# Fitting a minibinder to a SocA domain protein

A surface that mixes oily, polar and charged groups poses a chemical problem: a binder must cover the hydrocarbon without leaving polar groups stripped of water and unpartnered. Here that surface belongs to a type II toxin-antitoxin system antitoxin SocA domain-containing protein from Bacteroidales, and a 68-residue minibinder meets it mainly through its second and third helices. All structures and binding outcomes here are computed predictions, not measurements.

Target sequence: MEVDKIEAFDYMLHLFEEWRDNHETIKGKPFPKLTAMKLLFLAAAPKKDGGDDLLDIFDNFYAMPYGPVESDVYNAMCEDKLPSFSVKYRSIEPREGAEPYNAKRYNCKLYHRVRNAVNDLREKNEKLVLLNAFELVEITHRWSSWDRAMDFAEFMKQLSAKMSIDSIRDSSKIFDLK

Starting binder: MRYTIAEILERLGLDPEEFNEDNPDPVFKVLKKFLKRMRKIVEEDGEITDKDLDLFEDFAKESIDLIR

The predicted pose of the binder on its target:
């Protein structure tokens, strides 16, 4: 069964919630939309150790002053189209009436790729979910693909520019937390 | 479309008088940097789309909420 972009992100949000729940300092606290958008980029982009990426699924990243943003996912959040979550103000919360999360339902190859991407990110960066949105933005600014796209945006007199998949793959930088 | 700093600050829910030069708050430092970039684009007859502005406003307001 083919997994579309929005269903893949919806599953990714469940994985982010599991990750956050293992940290008492943020457990049960609001999950900011901005934080989720930055974690999406970091999970979808190539890791330093190599392996798969999710850029065939999340193929519409734009460089913005506040870091990379997947435009289709952003629109889906704004249009309240996530199956399992809704956005209240600027925070993501469980959707009323949605089926309870059941990990067994996420058993196709693309869902396994999403899980592997999040697990690979977490394994090397366990404390990443403790960072606030500003700190996450600063990390995403360290990607040369973001810098190059922002330079192009400036050349074109635009606020943003699309980040090509090839550019993101060529700048495969795995960051370490300080 | 031309945006004054005052118009942008009003959309963000910020008092222009509170957004004065020597404010040490990191939020205002970052916002000043990005407002400067937006003004440069407009002065050079560049393009800021409604989506770009909405997204910037959303991130700016969320960032302010995280600090305050």
């Amino acid at each position: 069964m083919e997994v579309d972009k929005i269903e893949a992100f919806d599953y990714m949000l469940h994985l982010f919630e599991e990750w956050r729940d293992n940290h008492e300092t943020i457990k049960g606290k609001p999950f900011p939309k901005l934080t989720a958008m930055k974690l999406l980029f970091l999970a979808a982009a190539p890791k330093k150790d190599g392996g798969d990426d999710l850029l065939d699924i999340f193929d519409n990243f734009y460089a913005m002053p506040y870091g990379p943003v997947e435009s289709d996912v952003y629109n889906a959040m704004c249009e309240d189209k996530l199956p399992s979550f809704s956005v209240k103000y600027r925070s993501i919360e469980p959707r009323e009436g949605a089926e309870p999360y059941n990990a067994k339902r996420y058993n196709c190859k693309l869902y396994h790729r999403v899980r592997n991407a999040v697990n690979d990110l977490r394994e090397k960066n366990e404390k990443l979910v403790l960072l606030n949105a500003f700190e996450l933005v600063e990390i995403t600014h360290r990607w040369s693909s973001w810098d190059r796209a922002m330079d192009f945006a400036e050349f074109m007199k635009q606020l943003s520019a699309k980040m090509s998949i090839d550019s993101i793959r060529d700048s495969s930088k795995i960051f370490d937390l300080k | 479309m031309r945006y004054t700093i005052a118009e942008i600050l009003e959309r963000l829910g910020l008092d222009p008088e509170e957004f004065n030069e020597d404010n040490p708050d990191p939020v205002f430092k970052v916002l000043k940097k990005f407002l400067k970039r937006m003004r440069k684009i407009v002065e050079e007859d560049g393009e800021i789309t409604d989506k770009d502005l909405d997204l910037f406003e959303d991130f700016a307001k969320e960032s302010i909420d995280l600090i305050r």

Each mutant of the binder is compared with the baseline, the best design so far.

## Along the two binder helices

With I41Y/E47T/K51D/D58W, the modelled interface deteriorates sharply. In the baseline, binder Ile41 rests against target Lys157, Gln158 and Leu159, while binder Glu47, Lys51 and Asp58 make polar contacts with target Lys157, Ser71 and Lys33, respectively. The mutant cannot be placed reliably, and no single substitution can be blamed.

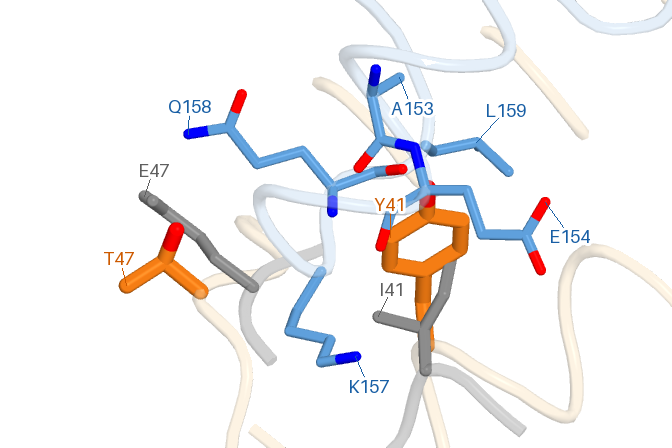
I41Y/E47T overlaid on the baseline pose near target Lys157, Gln158 and Leu159, with old side chains gray, new ones orange and target residues blue. These views use one predicted model apiece and draw its polar contacts as dashes; only those that persist from model to model count as bonds in the text.

V30L/A60V/K61D/E62A leaves the modelled interface about the same. Binder Leu30 keeps valine's contact with target Phe134, and binder Asp61 adds a backbone hydrogen bond to target Arg90. Binder Ala62 only grazes target Leu34, and Val60 has no steady partner. Small gains and losses may cancel.

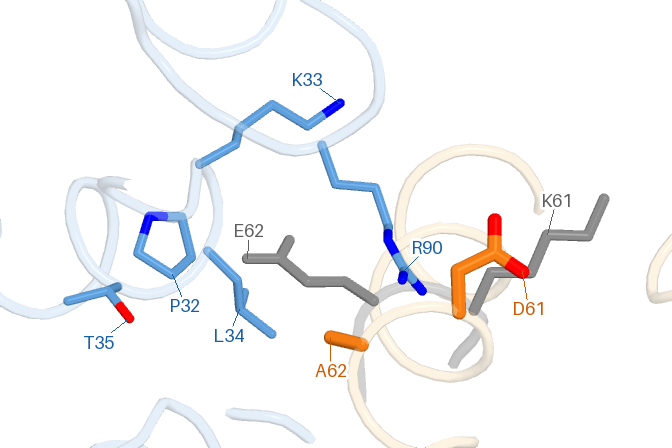
E62A and K61D beside target Leu34 and Arg90.

## Around target Leu159 and Ser160

The modelled interface holds level with I41V. One carbon shorter than isoleucine, valine only brushes target Lys157, Gln158 and Leu159, a loosening that this baseline tolerates.

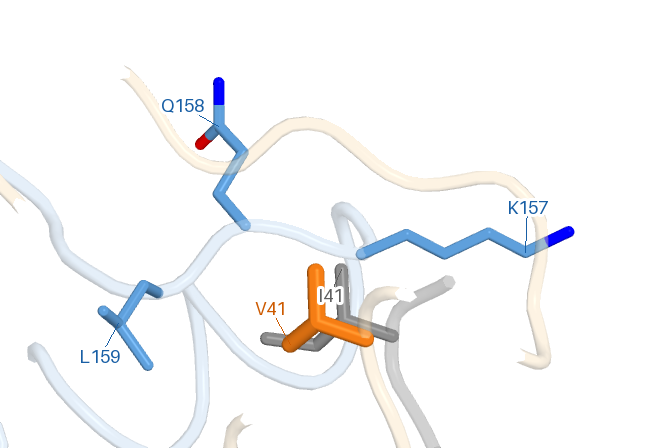
I41V with target Lys157, Gln158 and Leu159.

D52L makes the modelled interface deteriorate severely. Binder Asp52 lies against target Leu159 and hydrogen-bonds to target Ser160. Leucine has a similar shape but cannot make that side-chain bond, which may explain why no dependable binding arrangement emerges.

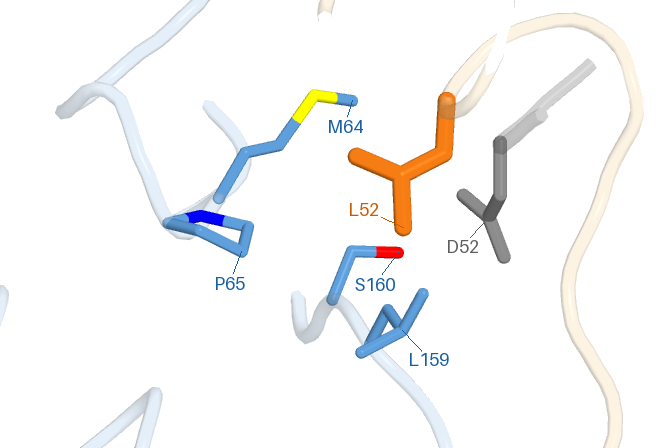
D52L among target Met64, Pro65, Leu159 and Ser160.

Under E44D/D52L/K61D/S63I, the modelled interface again deteriorates greatly. Binder Glu44, Lys61 and Ser63 normally touch target Lys157, Arg90 and Phe134, respectively, but the mutant's placement is uncertain. D52L could suffice for this result, leaving the other substitutions' effects unknown.

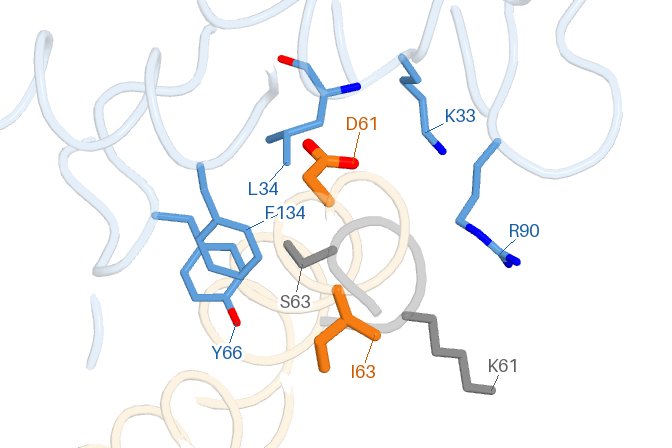
K61D and S63I overlaid on the baseline pose near target Arg90 and Phe134.

D52E improves the modelled interface and enters the baseline. Glutamate keeps the contact with target Leu159 and the hydrogen bond to Ser160, and also reaches target Met64. Set beside leucine, it suggests that extra packing helps here provided the hydrogen-bond acceptor survives.

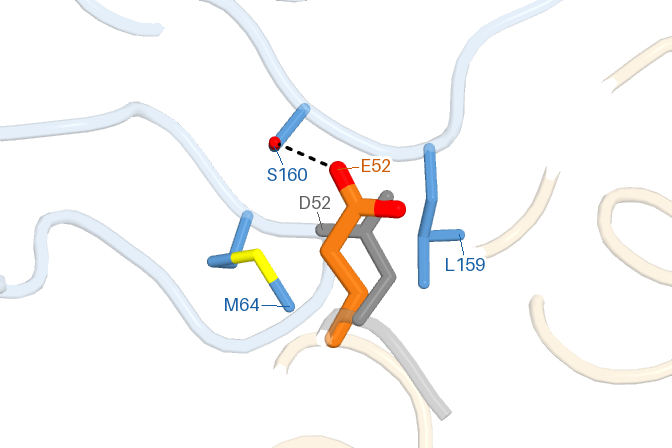
D52E with target Met64, Leu159 and Ser160.

## Target Tyr66 and the Lys157 loop

The modelled interface deteriorates with F56L. Leucine still touches target Tyr66 and gains a backbone hydrogen bond to it, but binder Met38 loses target Leu159. The broader phenylalanine ring may better support the surrounding packing.

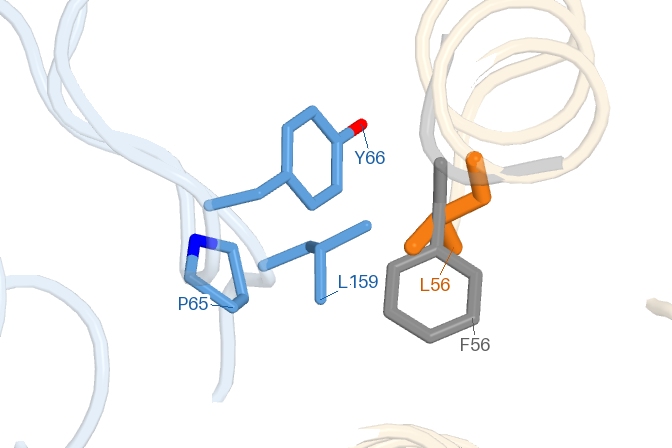
F56L near target Pro65, Tyr66 and Leu159.

I41T also causes the modelled interface to deteriorate. Of isoleucine's three target partners, threonine keeps only Gln158. Binder Glu44 loses target Lys157, and binder Arg37 loses its hydrogen bond to the target Met150 backbone, although binder Glu52 gains one to the Ser160 backbone. A small, polar side chain probably holds this target loop less well.

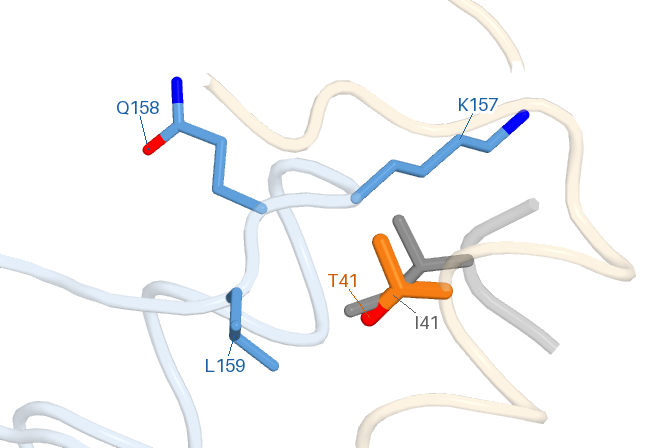
I41T facing target Lys157, Gln158 and Leu159.

With P26V/I41M/F56L/F59H, the modelled interface deteriorates steeply, and no trustworthy pose remains. Binder Pro26 hardly meets the target, whereas Phe59 lies against target Leu34, Lys38, Tyr66 and Val137. Polar histidine may suit that largely oily patch poorly, but F56L is already harmful alone and the effects cannot be separated.

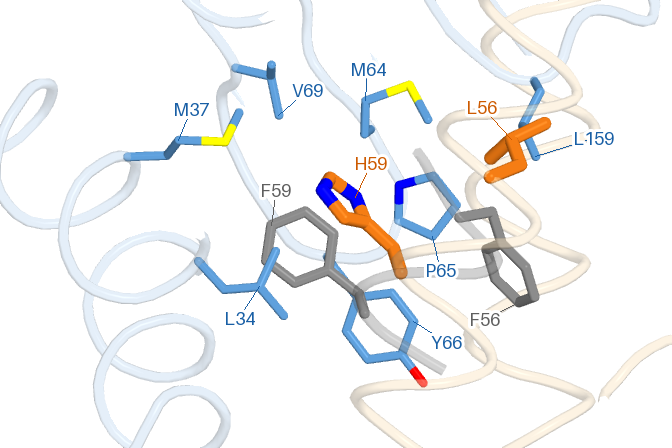
F59H and F56L overlaid on the baseline pose near target Leu34, Pro65 and Tyr66.

## Around target Tyr74 and Arg90

D65Q leaves the modelled interface essentially unchanged. The aspartate's salt bridge to target Arg90 disappears and glutamine finds no lasting contact, so this ion pair appears dispensable.

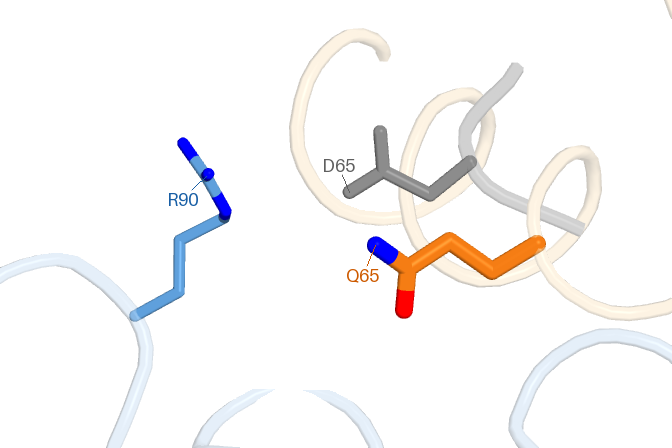
D65Q beside target Arg90.

The modelled interface improves with K51M, which joins D52E in the baseline. Lysine, by now hydrogen-bonded to target Asn75, gives way to a methionine nestled against target Met64, Ser71 and Tyr74. Binder Asp54 also gains a salt bridge to target Lys33 and a hydrogen bond to Tyr74, while binder Asp65 lets go of target Arg90. A flexible, uncharged chain plausibly covers this patch better, with no ammonium group to keep hydrated.

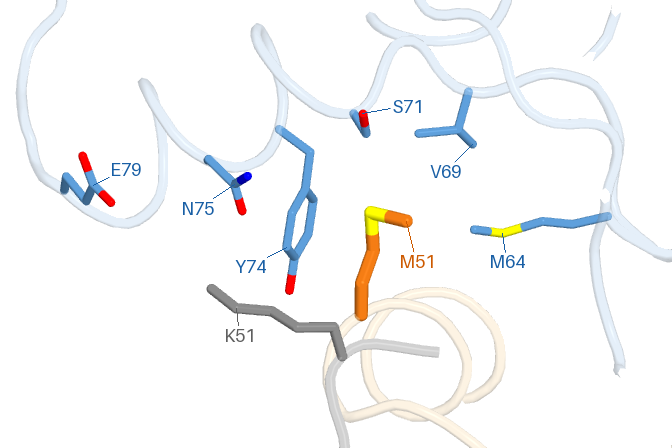
K51M among target Met64, Ser71, Tyr74 and Asn75.

I48Y/M51V/D58Y/F59L makes the modelled interface deteriorate drastically. Besides replacing the new methionine, it alters binder Ile48, which touches target Leu159; binder Asp58, which pairs with target Lys33 and Arg90; and the binder's Phe59 ring. Lost charge and mismatched shape are both plausible causes, but there is no reliable structure to inspect.

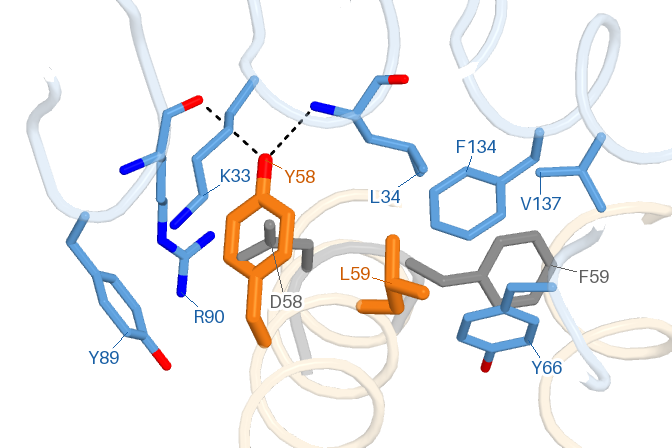
D58Y and F59L with target Lys33, Leu34, Tyr66 and Arg90.

With D54M, the modelled interface deteriorates. Binder Asp54 forms salt bridges with target Lys33 and Arg90 and hydrogen-bonds to Tyr74, whereas methionine merely skims target Tyr74 and Cys78. Binder Met51 also loses target Met64. Only one helical turn from position 51, the surface seems to call for a carboxylate.

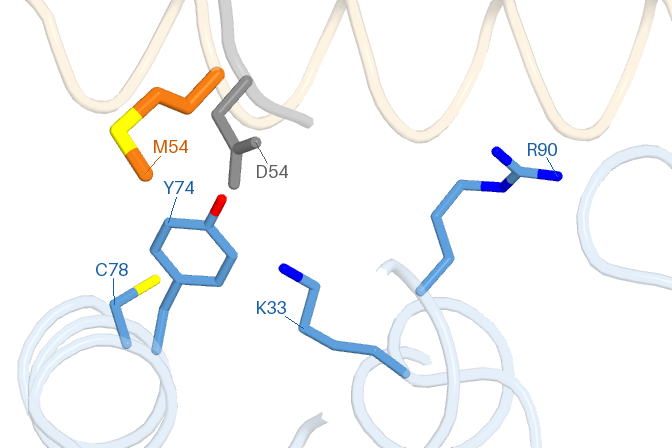
D54M amid target Lys33, Tyr74, Cys78 and Arg90.

E62D brings no appreciable change to the modelled interface. The shorter acid trades contact with target Pro32 and Ala133 for a salt bridge to target Arg90. That arginine also regains binder Asp65 but releases binder Asp54 and Glu57, apparently an even exchange.

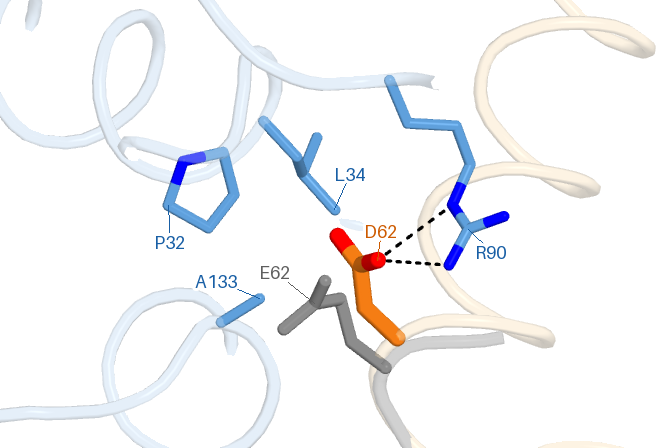
E62D near target Pro32, Leu34, Arg90 and Ala133.

## From target Phe134 across to Leu159

P24K/F34V/F59Y/E62D improves the modelled interface, and all four substitutions enter the baseline. Binder position 24 still has no steady target contact, and binder Val34 keeps target Pro65 but loses Tyr66. Binder Tyr59 retains phenylalanine's target partners, Leu34, Tyr66, Phe134 and Val137. Binder Asp62 again pairs with target Arg90, and binder Ser63 gains target Phe134. E62D is neutral alone and the others are not isolated, so the contacts leave the source of the gain unclear.

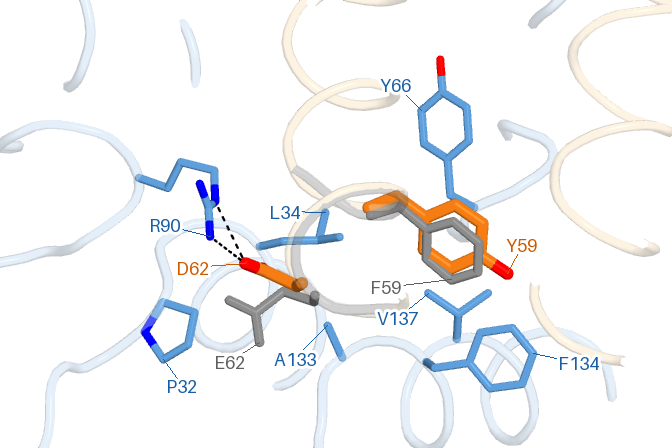
F59Y and E62D with target Leu34, Tyr66, Arg90, Phe134 and Val137.

On this baseline, I41V makes the modelled interface deteriorate, so isoleucine stays. Valine touches target Lys157 and Gln158 but loses Leu159, and target Arg90 switches from binder Asp62 and Asp65 back to Asp54 and Glu57. Since the same substitution is neutral in the starting design, its cost seems to depend on the rest of the interface.

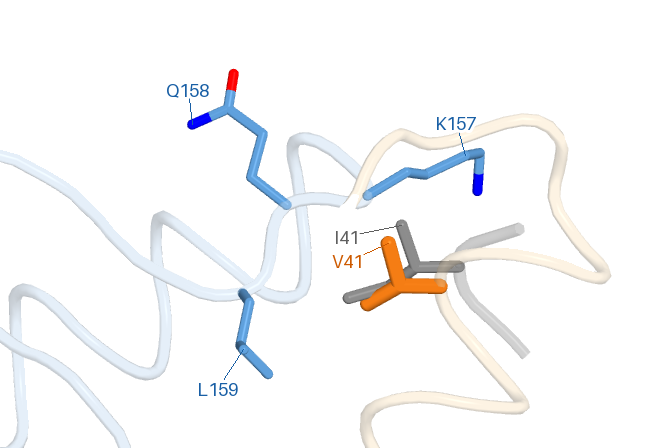
I41V alongside target Lys157, Gln158 and Leu159.

## The interface as a whole

The best design carries P24K/F34V/K51M/D52E/F59Y/E62D. Its modelled interface is greatly improved over the start and is predicted with confidence.

Final binder: MRYTIAEILERLGLDPEEFNEDNKDPVFKVLKKVLKRMRKIVEEDGEITDMELDLFEDYAKDSIDLIR

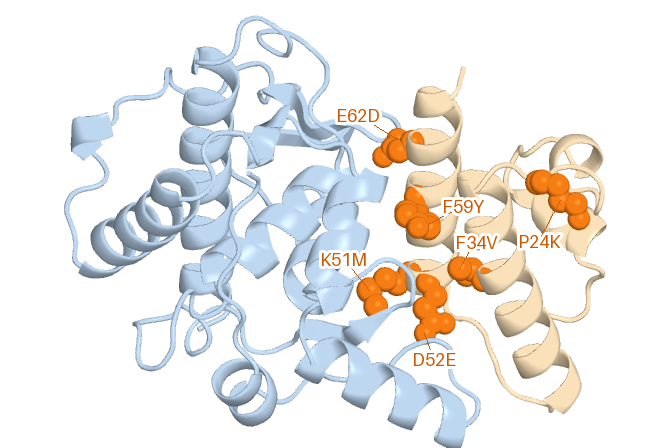
The final complex, with the target pale blue, the binder pale orange and side chains that differ from the start as orange spheres.

The predictions favor a binder with nonpolar packing interleaved with well-placed acids. For packing, they favor isoleucine at binder position 41 against the target's Lys157 to Leu159 loop, methionine at 51 against target Met64 and Tyr74, and phenylalanine at 56 against target Tyr66. Phenylalanine or tyrosine at binder position 59 covers target Leu34, Tyr66, Phe134 and Val137, although this position is never varied alone.

Among the binder's acids, the predictions favor glutamate at 52, reaching target Ser160, and aspartate at 54, engaging target Lys33 and Tyr74. Binder Asp58 also pairs with that lysine, while positions 61, 62 and 65 tolerate change. The substitutions to avoid are those that swap the carboxylate at 52 or 54 for a nonpolar chain, remove the ring at 56, or shorten the side chain at 41, especially to a polar one.